Scientist: The surface in question is a helix and its neighbouring loop on a polyubiquitin-like protein. The binder is a nanobody, numbered sequentially along its chain.

The target sequence is: MGKIFQVIIYGLRDEKIIIDLGSTEEEMNNTTVLELKTKIVLRLPGNSDSPEDLRLIFANKELKDSAKLSDYQIKDNSVILMILRLPGKN

The starting nanobody is: QLQLVESGGGLVQAGGSMRLSCAASGSISSDNMGWHRQAPGKQRELVAAIDPRGNNLDDSVKGRFTISRDNTKNTVYLQMNSLKVEDTAVYYCARVDPSRSAKKYWGQGTQVTVSS

The two are predicted to dock like this:
């Protein structure tokens, strides 16, 4: 059985989302931040349309959409902070 | 606005199979696509996802459901096999646009009812 490479996303209210990034380290390393954000949004609970803002932070740096995860030294099981704001929610 | 229309739902006996379709009004070739379901009294949950490269990255129903895509038809499918009464739900297609805001779009849903 093959290994699944993943990252762990934590929201500010203890939300926890595990994101599978593929079966090889190369797939994980070549994933862009924007691709990661699209996977996160697909997994958000409820029937909300879209977040108004979705920011990812790793090692005190905000991740830029066009960068690859490897540009920030993100590895298997890395923990990434998510800050998100949904439309119409307090 | 890109629209998603689900079809293929209905009544099916337990142990049976059913194929759902989600037709998009525009290109989905760059999008993450997924199927969610919502049973009465429960939160909507992801049951299958497929990325732009065709990878099936989430199989929460233990290999009974298979997601696929046909980008030439702007359509995503959910093949459901070995259906159980607990699979009864409204099934929603979801699409996440790869724009900077990663916008999520939902279809109207299609009812799947599994009878014993």
């Amino acid at each position: 059985m093959g290994k699944i490479f993943q990252v762990i996303i934590y929201g500010l209210r203890d939300e926890k989302i595990i994101i599978d990034l593929g079966s090889t380290e190369e797939e994980m390393n070549n994933t862009t931040v924007l691709e990661l954000k699209t996977k996160i949004v697909l997994r958000l609970p409820g029937n909300s349309d879209s977040p108004e803002d979705l920011r990812l932070i790793f090692a005190n740096k905000e991740l830029k959409d066009s960068a690859k995860l490897s540009d920030y030294q993100i590895k298997d099981n890395s923990v990434i902070l998510m800050i998100l704001r949904l439309p119409g929610k307090n | 606005q890109l629209q998603l229309v689900e079809s293929g739902g209905g009544l099916v006996q337990a142990g049976g199979s059913m194929r759902l379709s989600c037709a998009a009004s525009g290109s989905i070739s760059s999008d993450n696509m997924g199927w969610h379901r919502q049973a009465p009294g429960k939160q909507r949950e992801l049951v299958a996802a497929i990325d732009p490269r065709g990878n099936n990255l989430d199989d929460s129903v233990k290999g009974r459901f298979t997601i696929s895509r046909d980008n030439t038809k702007n359509t995503v499918y959910l093949q459901m096999n070995s259906l159980k009464v607990e699979d009864t739900a409204v099934y929603y297609c979801a699409r996440v646009d790869p724009s900077r805001s990663a916008k999520k779009y939902w279809g109207q849903g299609t009812q799947v009812t599994v009878s014993s």

Colleague: Every structure and outcome here is predicted, and none comes from measurement.

Scientist: Does p.Lys104Ser, in the binder's CDR3 loop, improve the fit?

Colleague: No, predicted binding worsens. Neither this candidate nor the starting design can be placed reliably on the target, so contacts offer no explanation.

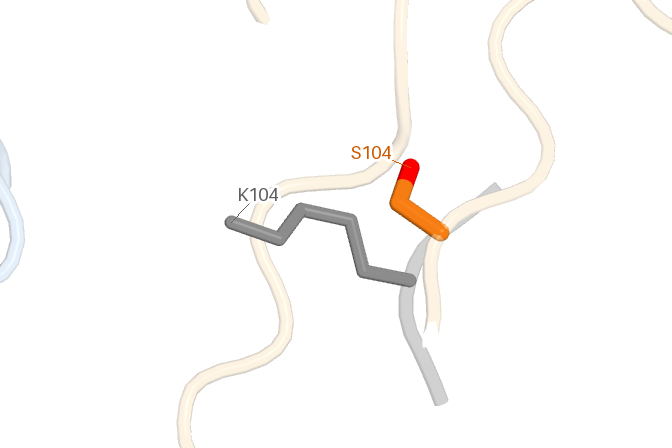
The p.Lys104Ser site, with the old binder overlaid on the new pose, shows the old side chain in gray and the new in orange, with no target residue (otherwise blue) near enough to draw. Dashes in these pictures mark polar contacts in a single prediction; the text follows the consensus of the predictions, so the two can differ.

Scientist: Is p.Ala102Gln, also in CDR3, likely to gain or lose affinity?

Colleague: Likely to lose it. Glutamine is longer and more polar, but with the binding orientation unresolved, the cause is unclear.

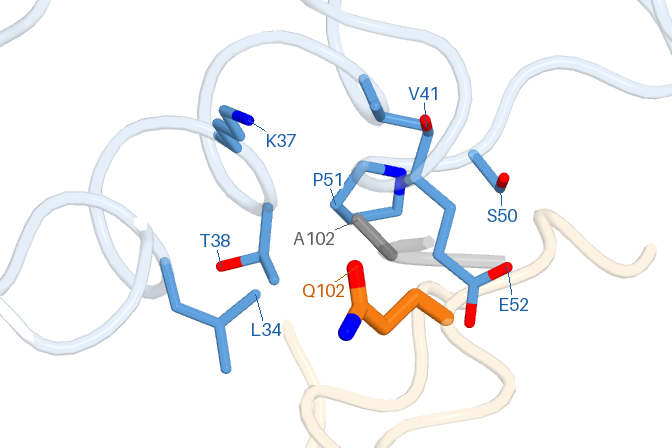
The p.Ala102Gln site is shown with target residues including Leu34, Lys37, Thr38 and Val41.

Scientist: Would p.Val96Ile, in the same loop, improve, impair or maintain binding?

Colleague: It likely impairs it. The side chain grows by one carbon, but there is no dependable complex to interpret.

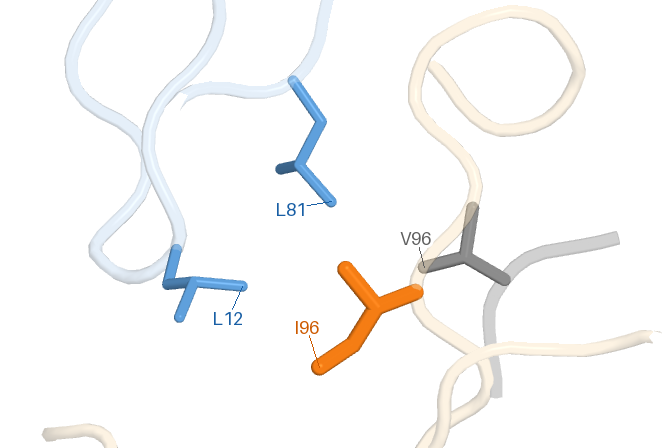
The p.Val96Ile site is shown with target Leu12 and Leu81, the old binder overlaid on the new pose.

Scientist: Does p.Asn32His, in CDR1, make a better match?

Colleague: No, predicted binding is about the same, and the placement stays uncertain. The starting design remains the current lead.

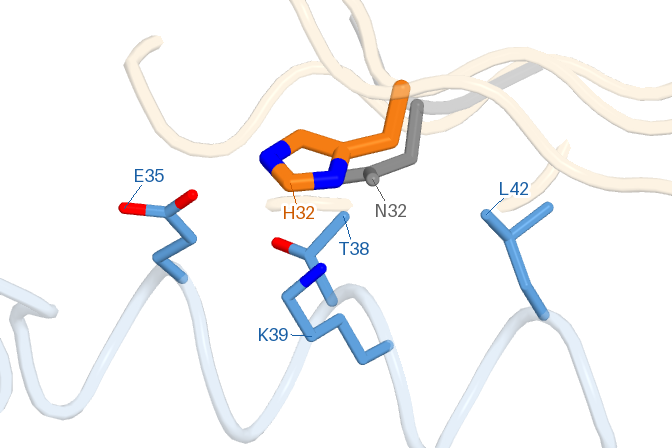
The p.Asn32His site is shown with target Glu35, Thr38, Lys39 and Leu42.

Scientist: Should p.Asn32Tyr/p.Ala102Ile gain or lose affinity?

Colleague: It likely gains, and becomes the current lead. A defined complex now emerges on the target helix: binder Tyr32 rests against Thr38 and Leu42, and binder Ile102 against Leu34, Lys37 and Val41. The larger side chains plausibly bury the helix's exposed nonpolar surface, though this candidate cannot apportion the credit.

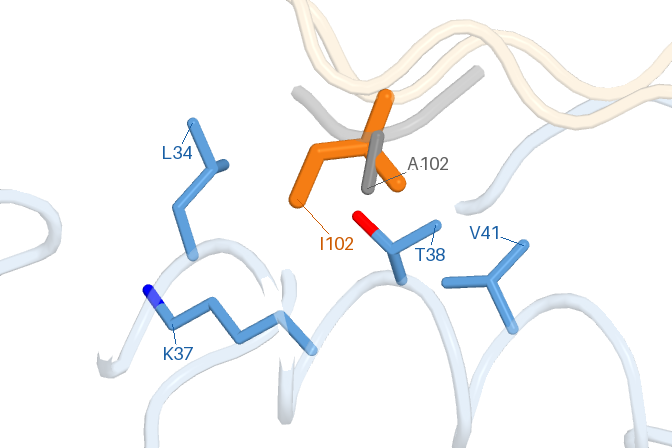
The p.Ala102Ile site is shown with target Leu34, Lys37, Thr38 and Val41.

Scientist: On that background, what do you expect from p.Lys104Phe?

Colleague: It likely impairs binding greatly. Binder Lys104 lies against target Val41 and hydrogen-bonds to the backbone of Val41 and Leu44, while its own backbone bonds to target Ser50. With phenylalanine, the complex is no longer well defined. Its ring cannot donate hydrogen bonds, which suggests that nonpolar bulk is not enough here.

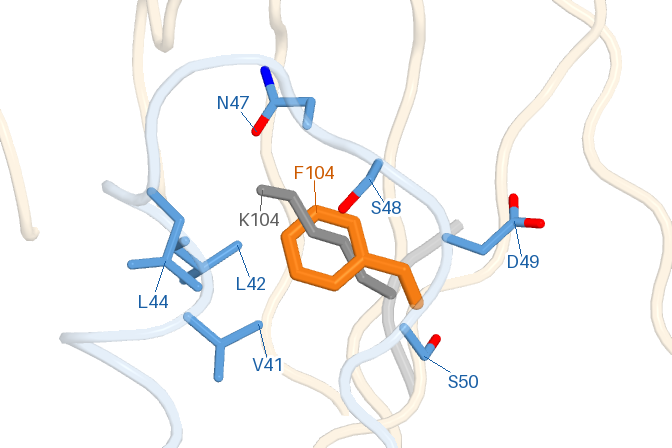
The p.Lys104Phe site is shown with target residues including Val41, Leu44 and Ser50.

Scientist: Does p.Ala49Tyr, in CDR2, improve complementarity?

Colleague: No, modelled binding worsens. Alanine only grazes target Leu42, whereas tyrosine packs against it, and binder Lys103 gains contact with target Ser50. However, binder Val96 loses its packing against target Val41. The ring may buy its own contact by shifting CDR3.

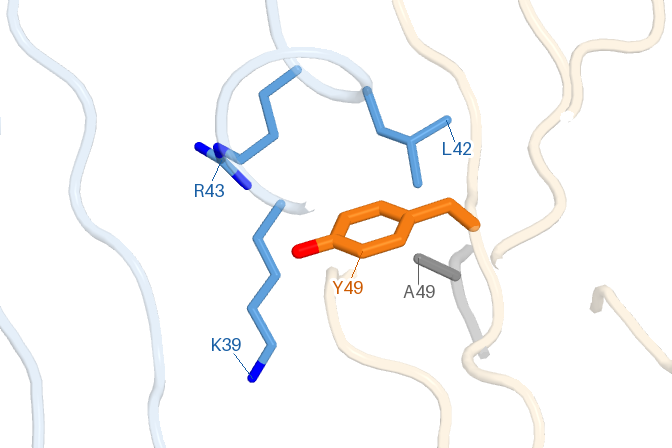
The p.Ala49Tyr site is shown with target Lys39, Leu42 and Arg43.

Scientist: Is affinity likely to rise or fall with p.Val96Trp?

Colleague: Likely to fall sharply. Binder Val96 nestles against target Thr38, Val41 and Leu42, and the tryptophan candidate has no reliable placement. Since isoleucine also fares worse, in the starting design, the space probably suits nothing much larger than valine.

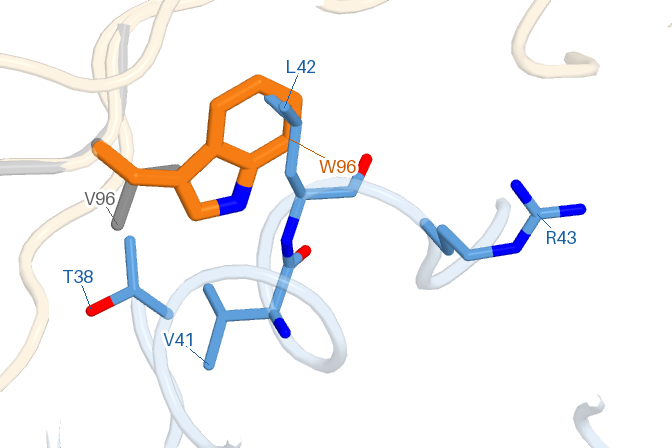
The p.Val96Trp candidate is overlaid on the earlier pose, beside target Thr38, Val41, Leu42 and Arg43.

Scientist: What is your estimate for p.Pro98Leu, in CDR3?

Colleague: It likely impairs binding severely. Binder Pro98 sits against target Thr38, and with leucine the orientation becomes uncertain. Proline restricts the backbone, so it may hold the loop in shape as well as supplying a compact contact.

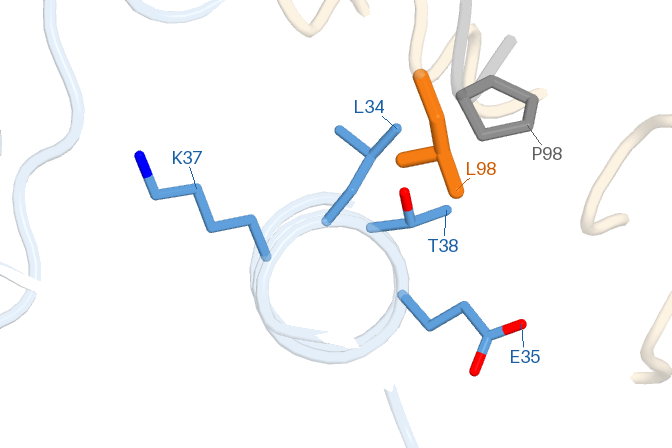
The p.Pro98Leu candidate is overlaid on the earlier pose, beside target Leu34, Glu35, Lys37 and Thr38.

Scientist: Does p.Pro98Trp/p.Lys103His improve the interface?

Colleague: No, predicted binding is far worse, with no trustworthy arrangement. It replaces both the proline against target Thr38 and a lysine that merely brushes target Asp49 and Ser50. Losing proline could suffice, judging by the leucine candidate, but these two effects are not separated.

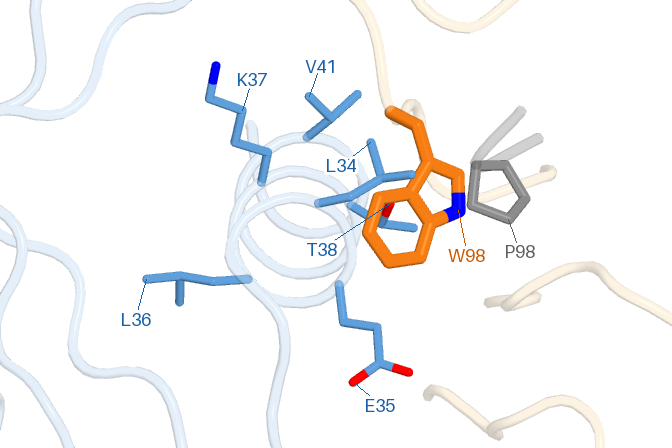
The p.Pro98Trp site is overlaid on the earlier pose, beside target residues including Leu34, Thr38 and Val41.

Scientist: Would p.Met33Glu, in CDR1, gain or lose affinity?

Colleague: It likely gains, and joins the current lead. Both side chains only skim target Leu42, so local contacts do not explain it. The differences lie elsewhere: binder Asp51 gains a salt bridge to target Lys39, binder Arg53 a hydrogen bond to the backbone of target Glu27, and binder Asn56 one to target Asp20. Binder Asp58 loses its salt bridge to target Arg43. The glutamate may act indirectly, by changing how CDR2 settles.

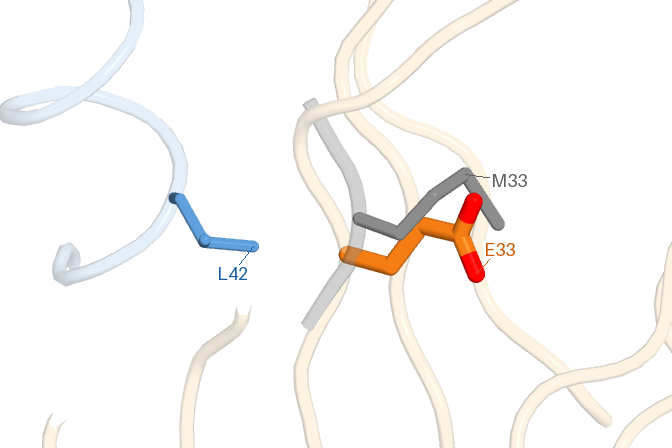
The p.Met33Glu site is shown with target Leu42.

Scientist: Does p.Lys103Arg improve, impair or maintain binding?

Colleague: It likely maintains it. Either side chain is positively charged and makes only glancing contact with target Ser50. The current lead keeps lysine.

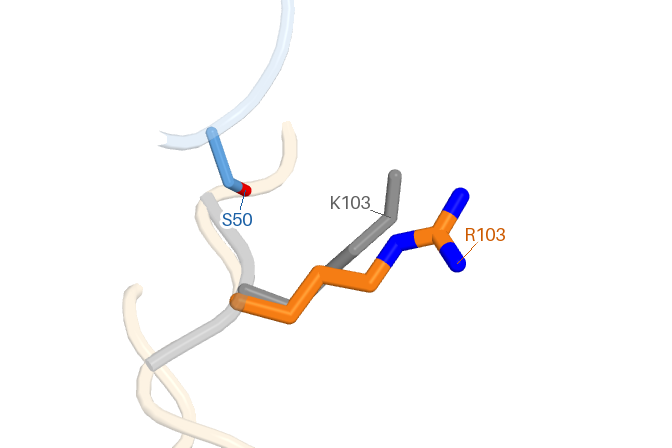
The p.Lys103Arg site is shown with target Ser50.

Scientist: Does p.Tyr32Ala give a better fit?

Colleague: No, computed binding worsens. In the current lead, binder Tyr32 lies against target Thr38 and Lys39; alanine instead contacts Leu42. This isolates a contribution from tyrosine, probably because its broad ring covers helix surface that a methyl group cannot.

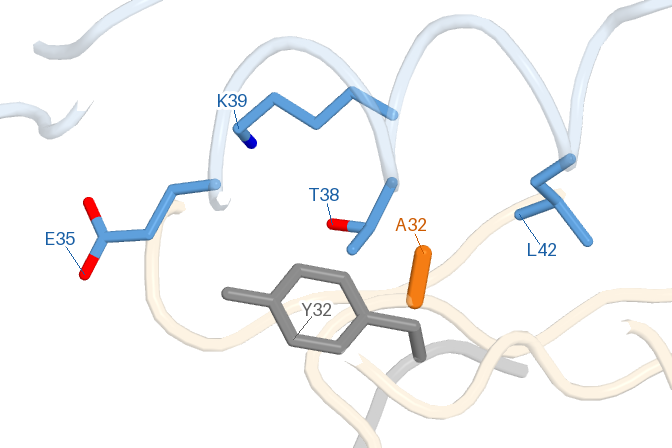
The p.Tyr32Ala site is shown with target Glu35, Thr38, Lys39 and Leu42.

Scientist: How should affinity move with p.Gly34Asp/p.Asp51Thr, spanning CDR1 and CDR2?

Colleague: It likely drops steeply, and no convincing complex remains. Binder Gly34 just reaches target Leu42, so aspartate would bring bulk and charge beside a nonpolar residue. Threonine meanwhile lacks the charge behind the salt bridge from binder Asp51 to target Lys39. Either substitution could be responsible.

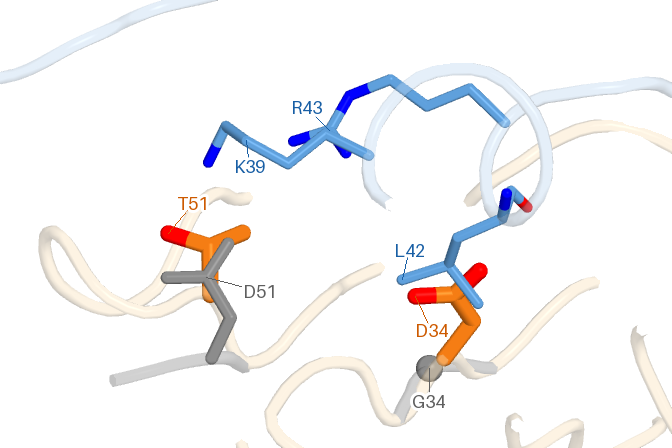
The p.Gly34Asp/p.Asp51Thr candidate is overlaid on the earlier pose, beside target Lys39, Leu42 and Arg43.

Scientist: What would you estimate for p.Gly34Lys alone?

Colleague: It likely impairs binding greatly. The placement becomes unreliable even with binder Asp51 intact. Near target Leu42, either the length or the charge of lysine could be the problem.

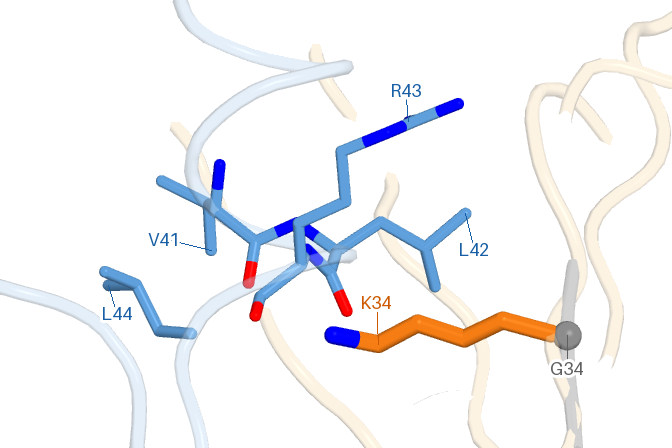
The p.Gly34Lys candidate is overlaid on the earlier pose, beside target Val41, Leu42, Arg43 and Leu44.

Scientist: Does p.Gly34Ile improve complementarity?

Colleague: No, predicted binding is again far worse, with no settled orientation. Isoleucine should suit target Leu42 chemically. Since the acidic, basic and nonpolar candidates all suffer, I infer that this position needs glycine's small size or backbone freedom.

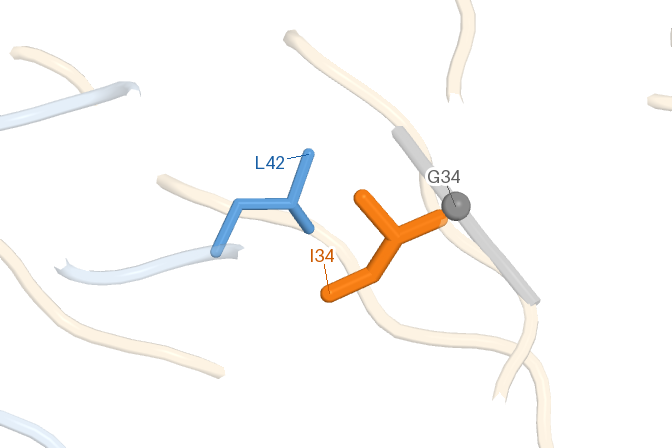
The p.Gly34Ile candidate is overlaid on the earlier pose, beside target Leu42.

Scientist: Is p.Lys104Ser likely to gain or lose affinity in the current lead?

Colleague: Likely to lose a great deal. Binder Lys104 packs against target Val41 and bonds to its backbone, while the serine candidate cannot be positioned with confidence. Serine could in principle keep the main-chain bond to target Ser50, but is probably too short to reach Val41.

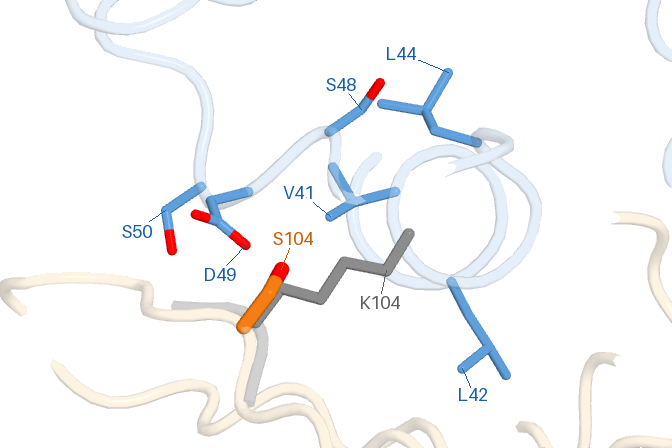
The p.Lys104Ser candidate is overlaid on the earlier pose, beside target residues including Val41, Leu44 and Ser50.

Scientist: Would p.Lys104Arg improve, impair or maintain binding?

Colleague: It likely improves it, and is carried forward. Where lysine bonds to the backbone of target Val41, arginine also reaches that of Leu42, Leu44, Gly46 and Ser48. It packs against target Val41, Leu42, Leu44 and Asp49, bonds to the Ser48 side chain, and trades the main-chain bond to Ser50 for one to the Asp49 backbone. Binder Lys103 also gains a salt bridge to target Asp49, and binder Trp106 a hydrogen bond to the backbone of target Asn47.

A helix's C-terminal end exposes carbonyl oxygens. Arginine's long reach and broad, positive donor group plausibly satisfy these and the following loop better than lysine does, whereas serine lacks the reach and phenylalanine the donors.

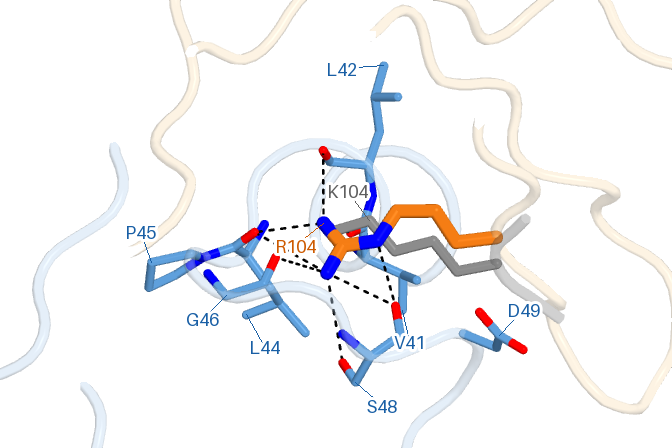
The p.Lys104Arg site is shown with target residues including Val41, Leu42, Leu44, Gly46, Ser48 and Asp49.

Scientist: Which design comes out best overall?

Colleague: The one carrying p.Asn32Tyr/p.Met33Glu/p.Ala102Ile/p.Lys104Arg. Its predicted binding is far better than the starting design's, although confidence in the modelled interface is only moderate.

Its sequence is: QLQLVESGGGLVQAGGSMRLSCAASGSISSDYEGWHRQAPGKQRELVAAIDPRGNNLDDSVKGRFTISRDNTKNTVYLQMNSLKVEDTAVYYCARVDPSRSIKRYWGQGTQVTVSS

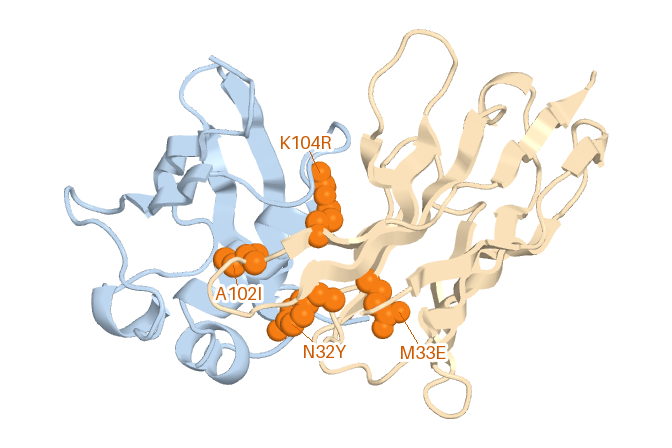
The whole final complex shows the target in pale blue and the binder in pale orange, with side chains that differ from the start as orange spheres.

Scientist: What does this target want from a binder?

Colleague: The predictions favor close nonpolar packing along the target helix from Leu34 to Leu42, supplied by the binder's aromatic Tyr32, compact Val96 and Pro98, and aliphatic Ile102, although the last is never tested alone. Where that helix ends, they favor a long, positive hydrogen-bond donor at binder position 104, with arginine ahead of lysine.

Around this core, the modelled charges are complementary: binder Asp51, Arg53 and Lys103 pair with target Lys39, Glu35 and Asp49, respectively. Glutamate is favored at binder position 33, apparently indirectly. Within the binder, the predictions argue against enlarging Gly34, Ala49 or Val96, replacing Pro98, trimming Tyr32 to alanine, or putting a short or purely nonpolar side chain at position 104.